# Mutating a Minibinder Against an AraC Effector-Binding Domain

The starting design was a 66-residue, three-helix minibinder set against an AraC effector-binding domain-containing protein from Acidobacteriota.

Target sequence: MREVGPQRIAAVSGKATHATLPARIRALFDQFYAGFKGKGGLNVVYYPACGPGEFDIHCGVLLDHGDSALPAGTVATTAYWGPYDRMKPAHEAIHRWAREHGRKLAGPSWEVYGHWSDDPAKLRTDIFYLLSQ

Starting binder: STPPERIFALLLRIARRYAGDEENEPALEYVVMRLKGLAREYRDSDPRLARRAMRVARRLKRRLAQ

In silico complex, binder last:
């Protein structure tokens, strides 16, 4: 459990379902980088209110002067090391932690991707869930 | 269902925009990852595209190591 301050991003938005999510993320990042001009930080995927059915997603980069922002506040967070398609247990671990500690998830969540490597064991993704209150 | 040739052309355009910009490693890393993914997906159905995508990905990765 940790406090995070405001973090600005530059991103493009779209819609996805859990079934379409991998393809939509790829398409949105292709779109983002086709239009983006400047120096960005690490890649970010932001879910303002992920749920069943169709939901909004934002794909882009950390950018101090970006025109949108990630939520600030108390978060549950973990680092995941491994291939991107095996990340679900890390998300589940945060949900389990929240239940065990009597904490509620506020809705927003996001992923910050570390530098890419051919070795999946070197891929780091930090996962964040905003807590209520 | 975007044709793979259009995706490849788009990725080349992104890479050229960031050519020589060492401070935008995430953009070039994204392109390398995406090109390798494209090469794997089309290895059997479009092997010429797959080989070219992998060749560009390796060239860009060498630049990132500098």

The binder's first helix lay along a target helix bearing Asp30, Tyr33 and Ala34. Its second helix crossed the same surface and reached the target's loop residues His115, Trp116 and Asp118, while its third supplied a salt bridge from Lys61 to that aspartate.

Every structure here was computed, and every verdict on binding came from a predicted score for the interface, not from measurement. Each mutant was made from the baseline, the best design up to that point, and compared with it.

## 1. Arg17Tyr

In the binder's first helix, Arg17 hydrogen-bonded to the backbone of target Ala34 and Phe36. The tyrosine mutant was inferior by the score and could not be placed reliably. Arginine's flexible reach and multiple donors probably suited the carbonyls at the end of the target helix.

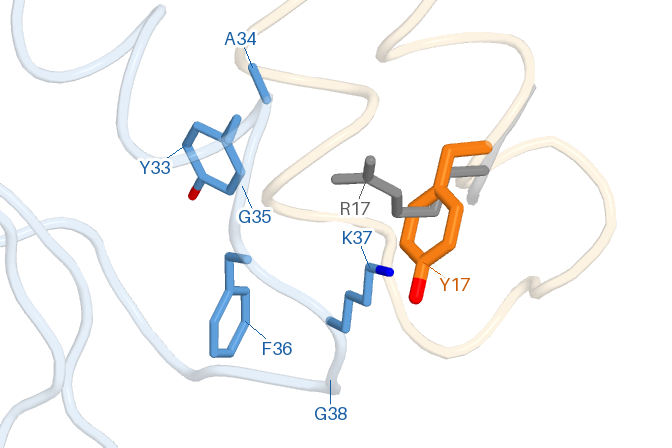
Arg17Tyr near target Ala34 and Phe36, with the old side chain gray, the new one orange and target residues blue. Throughout, dashed lines are the polar contacts of just the one model drawn; the text counts only contacts that most of the models share.

## 2. Tyr30Glu

Binder Tyr30, in the second helix, rested against target Phe29, Asp30 and Tyr33, hydrogen-bonding to the Asp30 side chain and the backbone of Arg26 and Asp30. With glutamate, the score was far inferior. No trustworthy pose emerged, perhaps because a ring that fitted among aromatics had given way to a negative charge beside an aspartate.

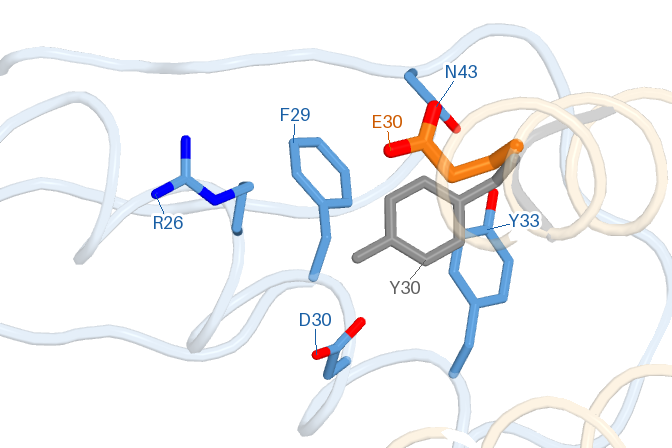
Tyr30Glu laid onto the earlier pose, near target Arg26, Phe29, Asp30 and Tyr33.

## 3. Ile14Leu

Ile14, in the binder's first helix, touched target Tyr33 and Ala34. Leucine proved superior by the score and became the baseline. It touched only Tyr33, but binder Tyr18 now met that ring too. Moving the side chain's branch away from the backbone may have let these neighbors settle together.

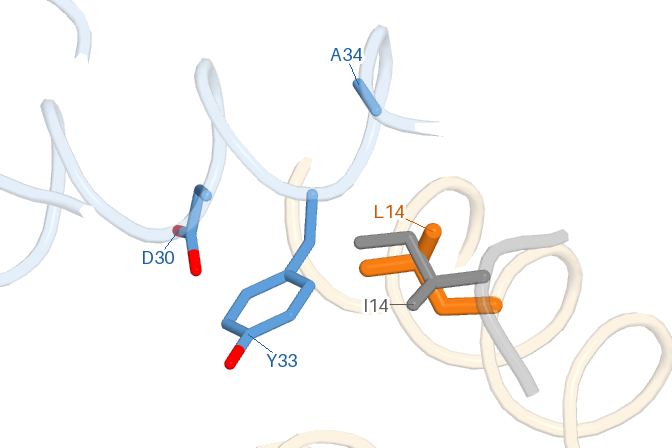
Ile14Leu beside target Asp30, Tyr33 and Ala34.

## 4. Pro26Phe

Near the start of the binder's second helix, Pro26 lay against target Gly41 and Leu42. The score rated the phenylalanine mutant superior, and it was carried forward. The ring kept both contacts and also reached target His115, apparently bridging two loops that proline was too small to span.

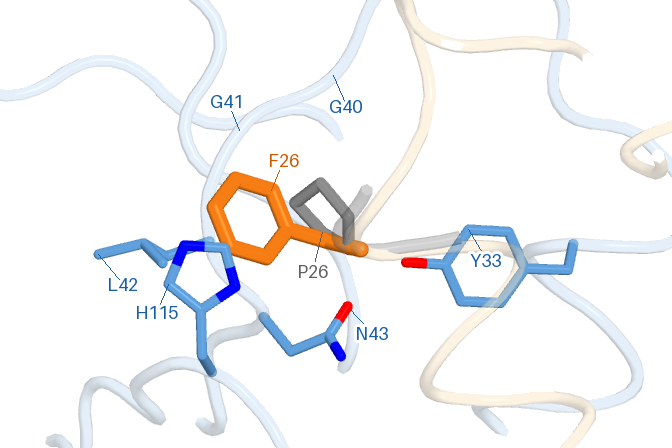
Pro26Phe near target Gly41, Leu42 and His115.

## 5. Glu23Tyr

Glu23, in a binder loop, leaned on target Lys39. Tyrosine left the score essentially level, so the baseline stood. The new ring only grazed the lysine, suggesting that this peripheral contact contributed little.

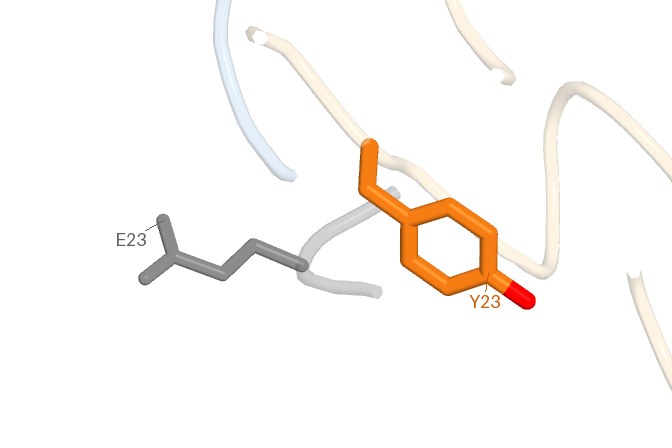
Glu23Tyr, with the old binder laid onto the new pose and no target residue close enough to draw.

## 6. Leu14Met

Binder Leu14 contacted target Tyr33. Its replacement by methionine was inferior by the score. The longer chain reached target Asp30 and Ala34 as well, but binder Asn24 lost a hydrogen bond to the backbone of target Gly40. The extra reach may not have repaid the cost of ordering a flexible chain.

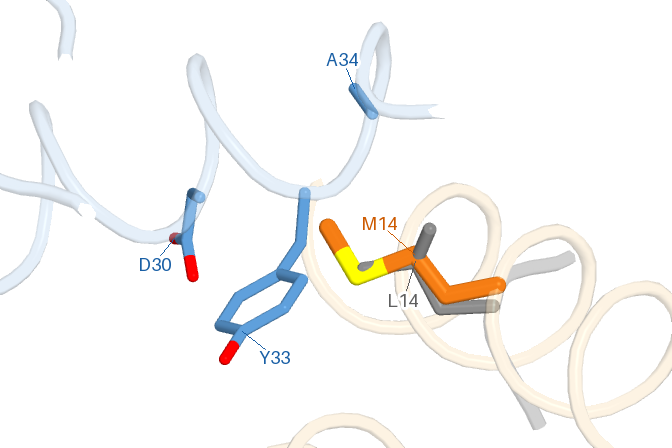
Leu14Met beside target Asp30, Tyr33 and Ala34.

## 7. Val32Trp

Val32, in the binder's second helix, sat against target Trp116. By the score, tryptophan was the inferior residue. It touched both Trp116 and Asp118, while binder Lys61 lost its close packing with that aspartate. The bulky ring possibly intruded on the charged pair.

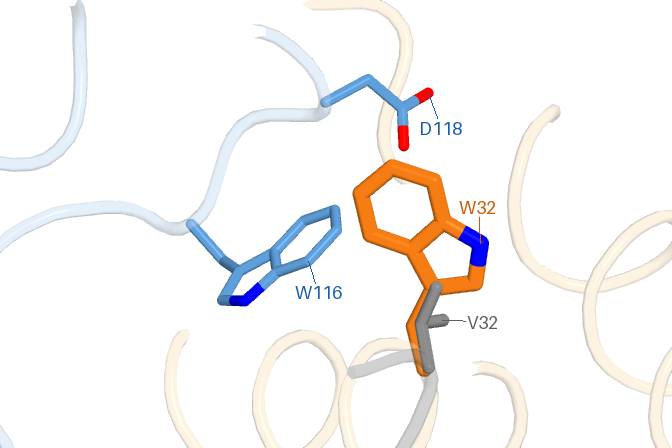
Val32Trp beside target Trp116 and Asp118.

## 8. Tyr18Phe

Tyr18, in the binder's first helix, touched target Tyr33, having lost its hydrogen bond to the target's Phe36 backbone when Pro26Phe was adopted. Removing the hydroxyl gave a superior score and a new baseline. Phenylalanine met both Tyr33 and Phe36, and binder Glu22 gained contact with target Lys37. Without a polar tip to satisfy, the ring probably nestled more easily.

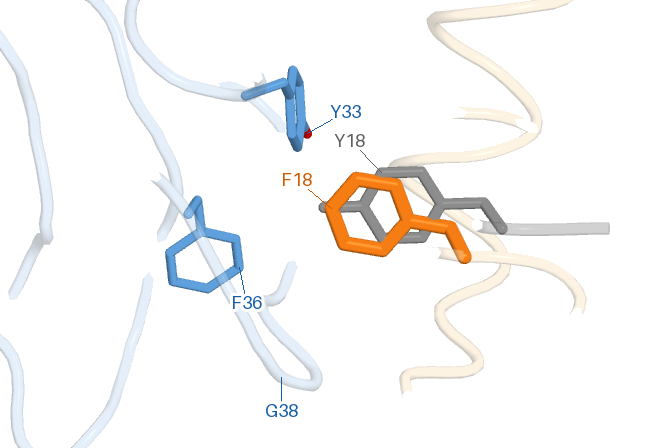
Tyr18Phe near target Tyr33, Phe36 and Gly38.

## 9. Arg34Ala

Binder Arg34, in the second helix, formed a salt bridge with target Asp30 and lay against target Arg26 despite their like charges. The alanine mutant scored as far inferior. It made no steady contact, and binder Phe18 lost its contact with target Phe36. The salt bridge and packing evidently outweighed any repulsion between the arginines.

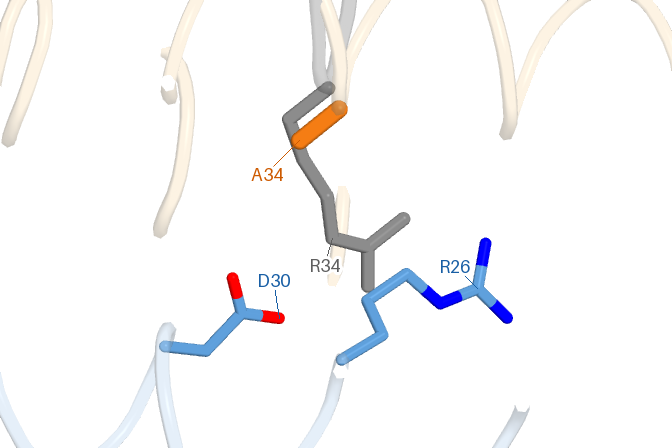
Arg34Ala near target Arg26 and Asp30.

## 10. Leu14Phe

Binder Leu14, still resting on target Tyr33, was next replaced by phenylalanine. The result was inferior by the score. Like methionine, the ring added contacts with target Asp30 and Ala34, but binder Leu10 lost its touch on Ala34. Isoleucine, methionine and phenylalanine all touched more than leucine and fared worse, so shape seemed to matter more than reach.

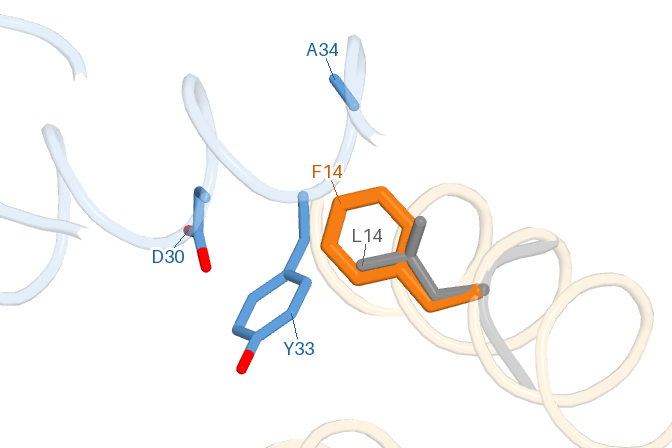
Leu14Phe beside target Asp30, Tyr33 and Ala34.

## 11. Glu29Asn

Glu29, in the binder's second helix, lay against target His115 and hydrogen-bonded to it and to the backbone of Trp116. Asparagine produced a far inferior score. It scarcely reached either partner, and binder Met33 lost contact with target Tyr84. The shorter, neutral side chain was probably unable to hold this loop.

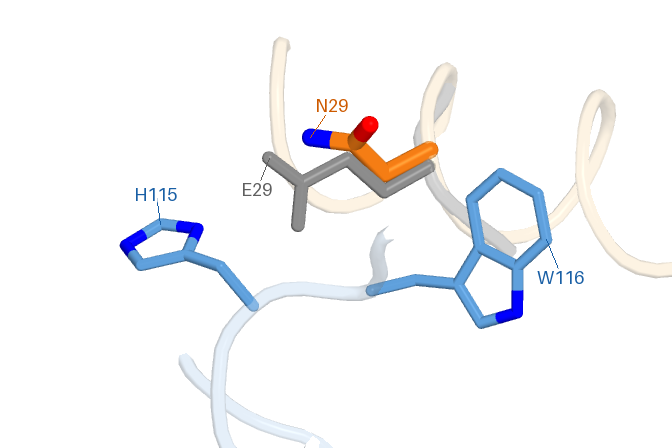
Glu29Asn near target His115 and Trp116.

## 12. Phe26Pro

Binder Phe26 spanned target Gly41, Leu42 and His115, and this mutation restored the original proline. The score placed the reversion far below the baseline. Proline kept Gly41 and Leu42 but missed His115, and a regained salt bridge from binder Glu23 to target Lys39 did not compensate. This supported the idea that the ring bridged the loops.

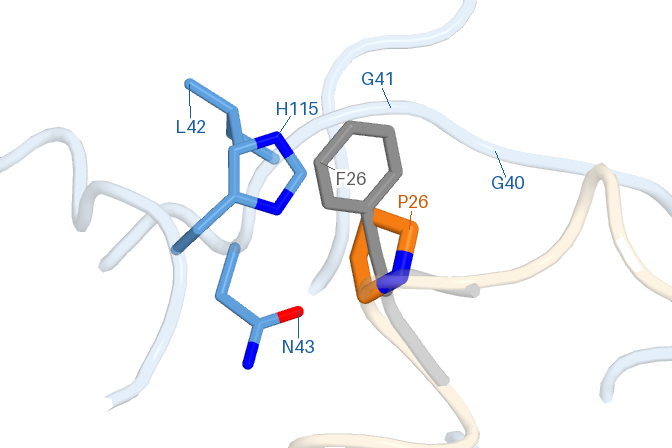
Phe26Pro near target Gly41, Leu42 and His115.

## 13. Tyr30Leu

Binder Tyr30 still lay against target Phe29 and Tyr33, with hydrogen bonds to Arg26 and Asp30. Leucine was far inferior by the score. The complex could not be modelled with confidence, suggesting that hydrophobicity alone could not replace a ring and its hydroxyl.

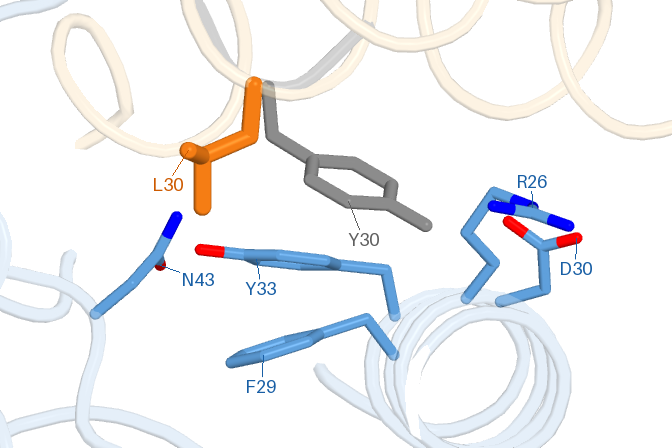
Tyr30Leu laid onto the earlier pose, near target Arg26, Phe29, Asp30 and Tyr33.

## 14. Glu25Ser

Glu25, at the start of the binder's second helix, rested on target His115. The score judged serine inferior. It only brushed the histidine, presumably being too short to cover the ring as glutamate had.

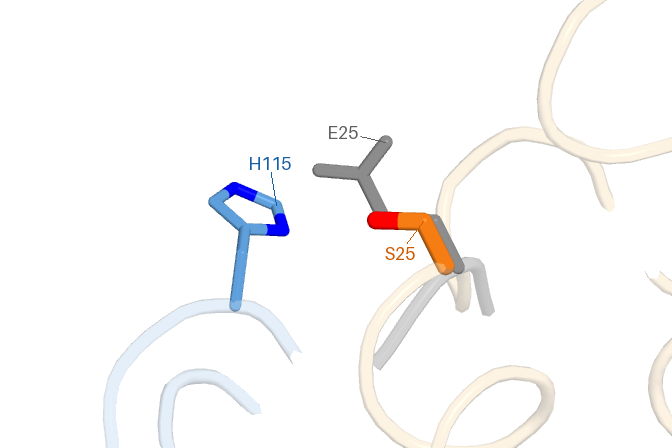
Glu25Ser near target His115.

## 15. Phe18Met

Binder Phe18 contacted target Tyr33 and Phe36. Methionine gave an inferior score. It made only a glancing contact with Tyr33, and neighboring contacts with target Ala34, Lys37 and Lys39 disappeared. Taken with the tyrosine result, this pointed to a preference for a flat, wholly nonpolar ring.

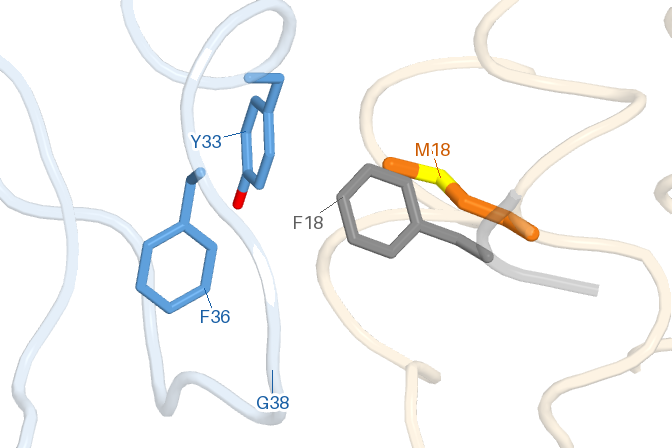
Phe18Met near target Tyr33, Phe36 and Gly38.

## 16. Tyr30Arg

Arginine replaced binder Tyr30, which sat against target Phe29 and Tyr33 and hydrogen-bonded to Arg26 and Asp30. This mutant was far inferior by the score, and its pose was uncertain. Although arginine could in principle pair with the aspartate, acidic, aliphatic and basic replacements had now all fared badly. The site likely needed tyrosine's combination of ring and hydroxyl.

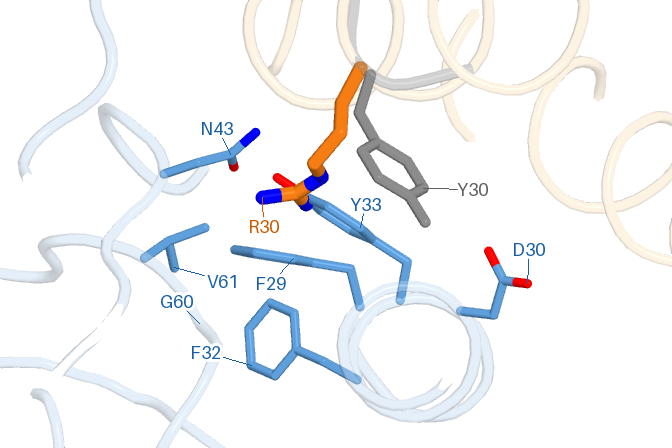
Tyr30Arg laid onto the earlier pose, near target Phe29, Asp30, Phe32, Tyr33 and Asn43.

## 17. Ile7Arg

Ile7, in the binder's first helix, lay at the fringe of the interface, just grazing target Asp30. The arginine mutant came out inferior by the score. It formed no salt bridge or other steady contact, and binder Leu10 and Phe18 each lost a target contact. Why the effect spread along the helix was unclear.

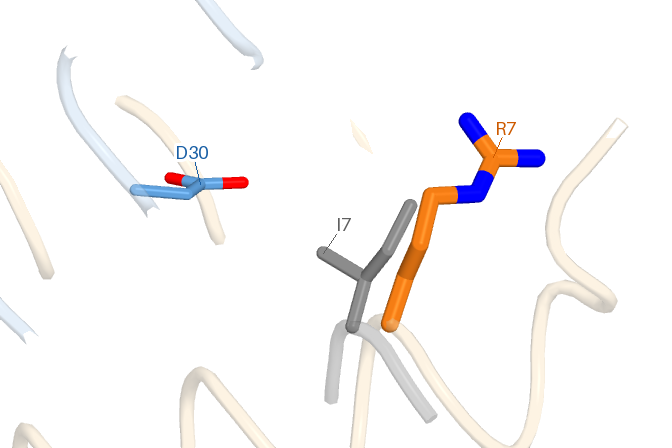
Ile7Arg near target Asp30.

## What the target wants from a binder

The best design carried Ile14Leu, Tyr18Phe and Pro26Phe. It was far superior to the start by the score, and its interface was predicted with confidence.

Final binder: STPPERIFALLLRLARRFAGDEENEFALEYVVMRLKGLAREYRDSDPRLARRAMRVARRLKRRLAQ

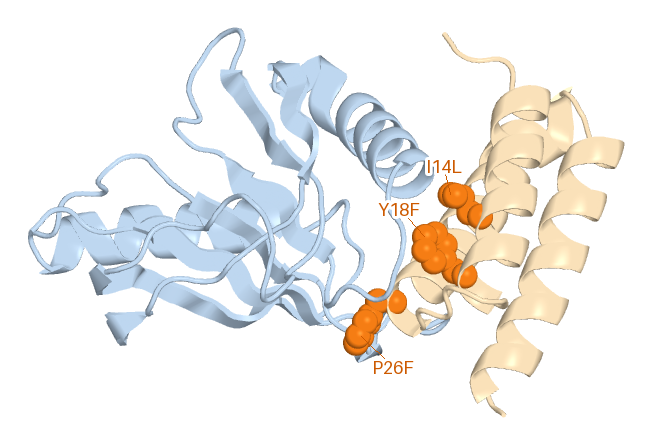
The final complex, with the target pale blue, the binder pale orange and the side chains that differ from the start as orange spheres.

The predictions favored an interface carried by the binder's second helix. Tyr30 supplied a ring against target Phe29 and Tyr33 and hydrogen bonding to Asp30, while binder Arg34 paired with that aspartate. Binder Glu29 held target His115 and the Trp116 backbone, and binder Phe26 linked target Gly41 and Leu42 to His115, with the binder's Glu25 alongside.

In the binder's first helix, the predictions favored leucine at 14 and phenylalanine at 18 around target Tyr33, with arginine at 17 donating hydrogen bonds to the target backbone. Binder position 23 tolerated a change.

The changes to avoid, by these predictions, were replacing binder Tyr30, shortening the side chains at 25, 26, 29 or 34, adding bulk at 14 or 32, and placing arginine at 7. Additional contacts alone did not ensure better predicted binding.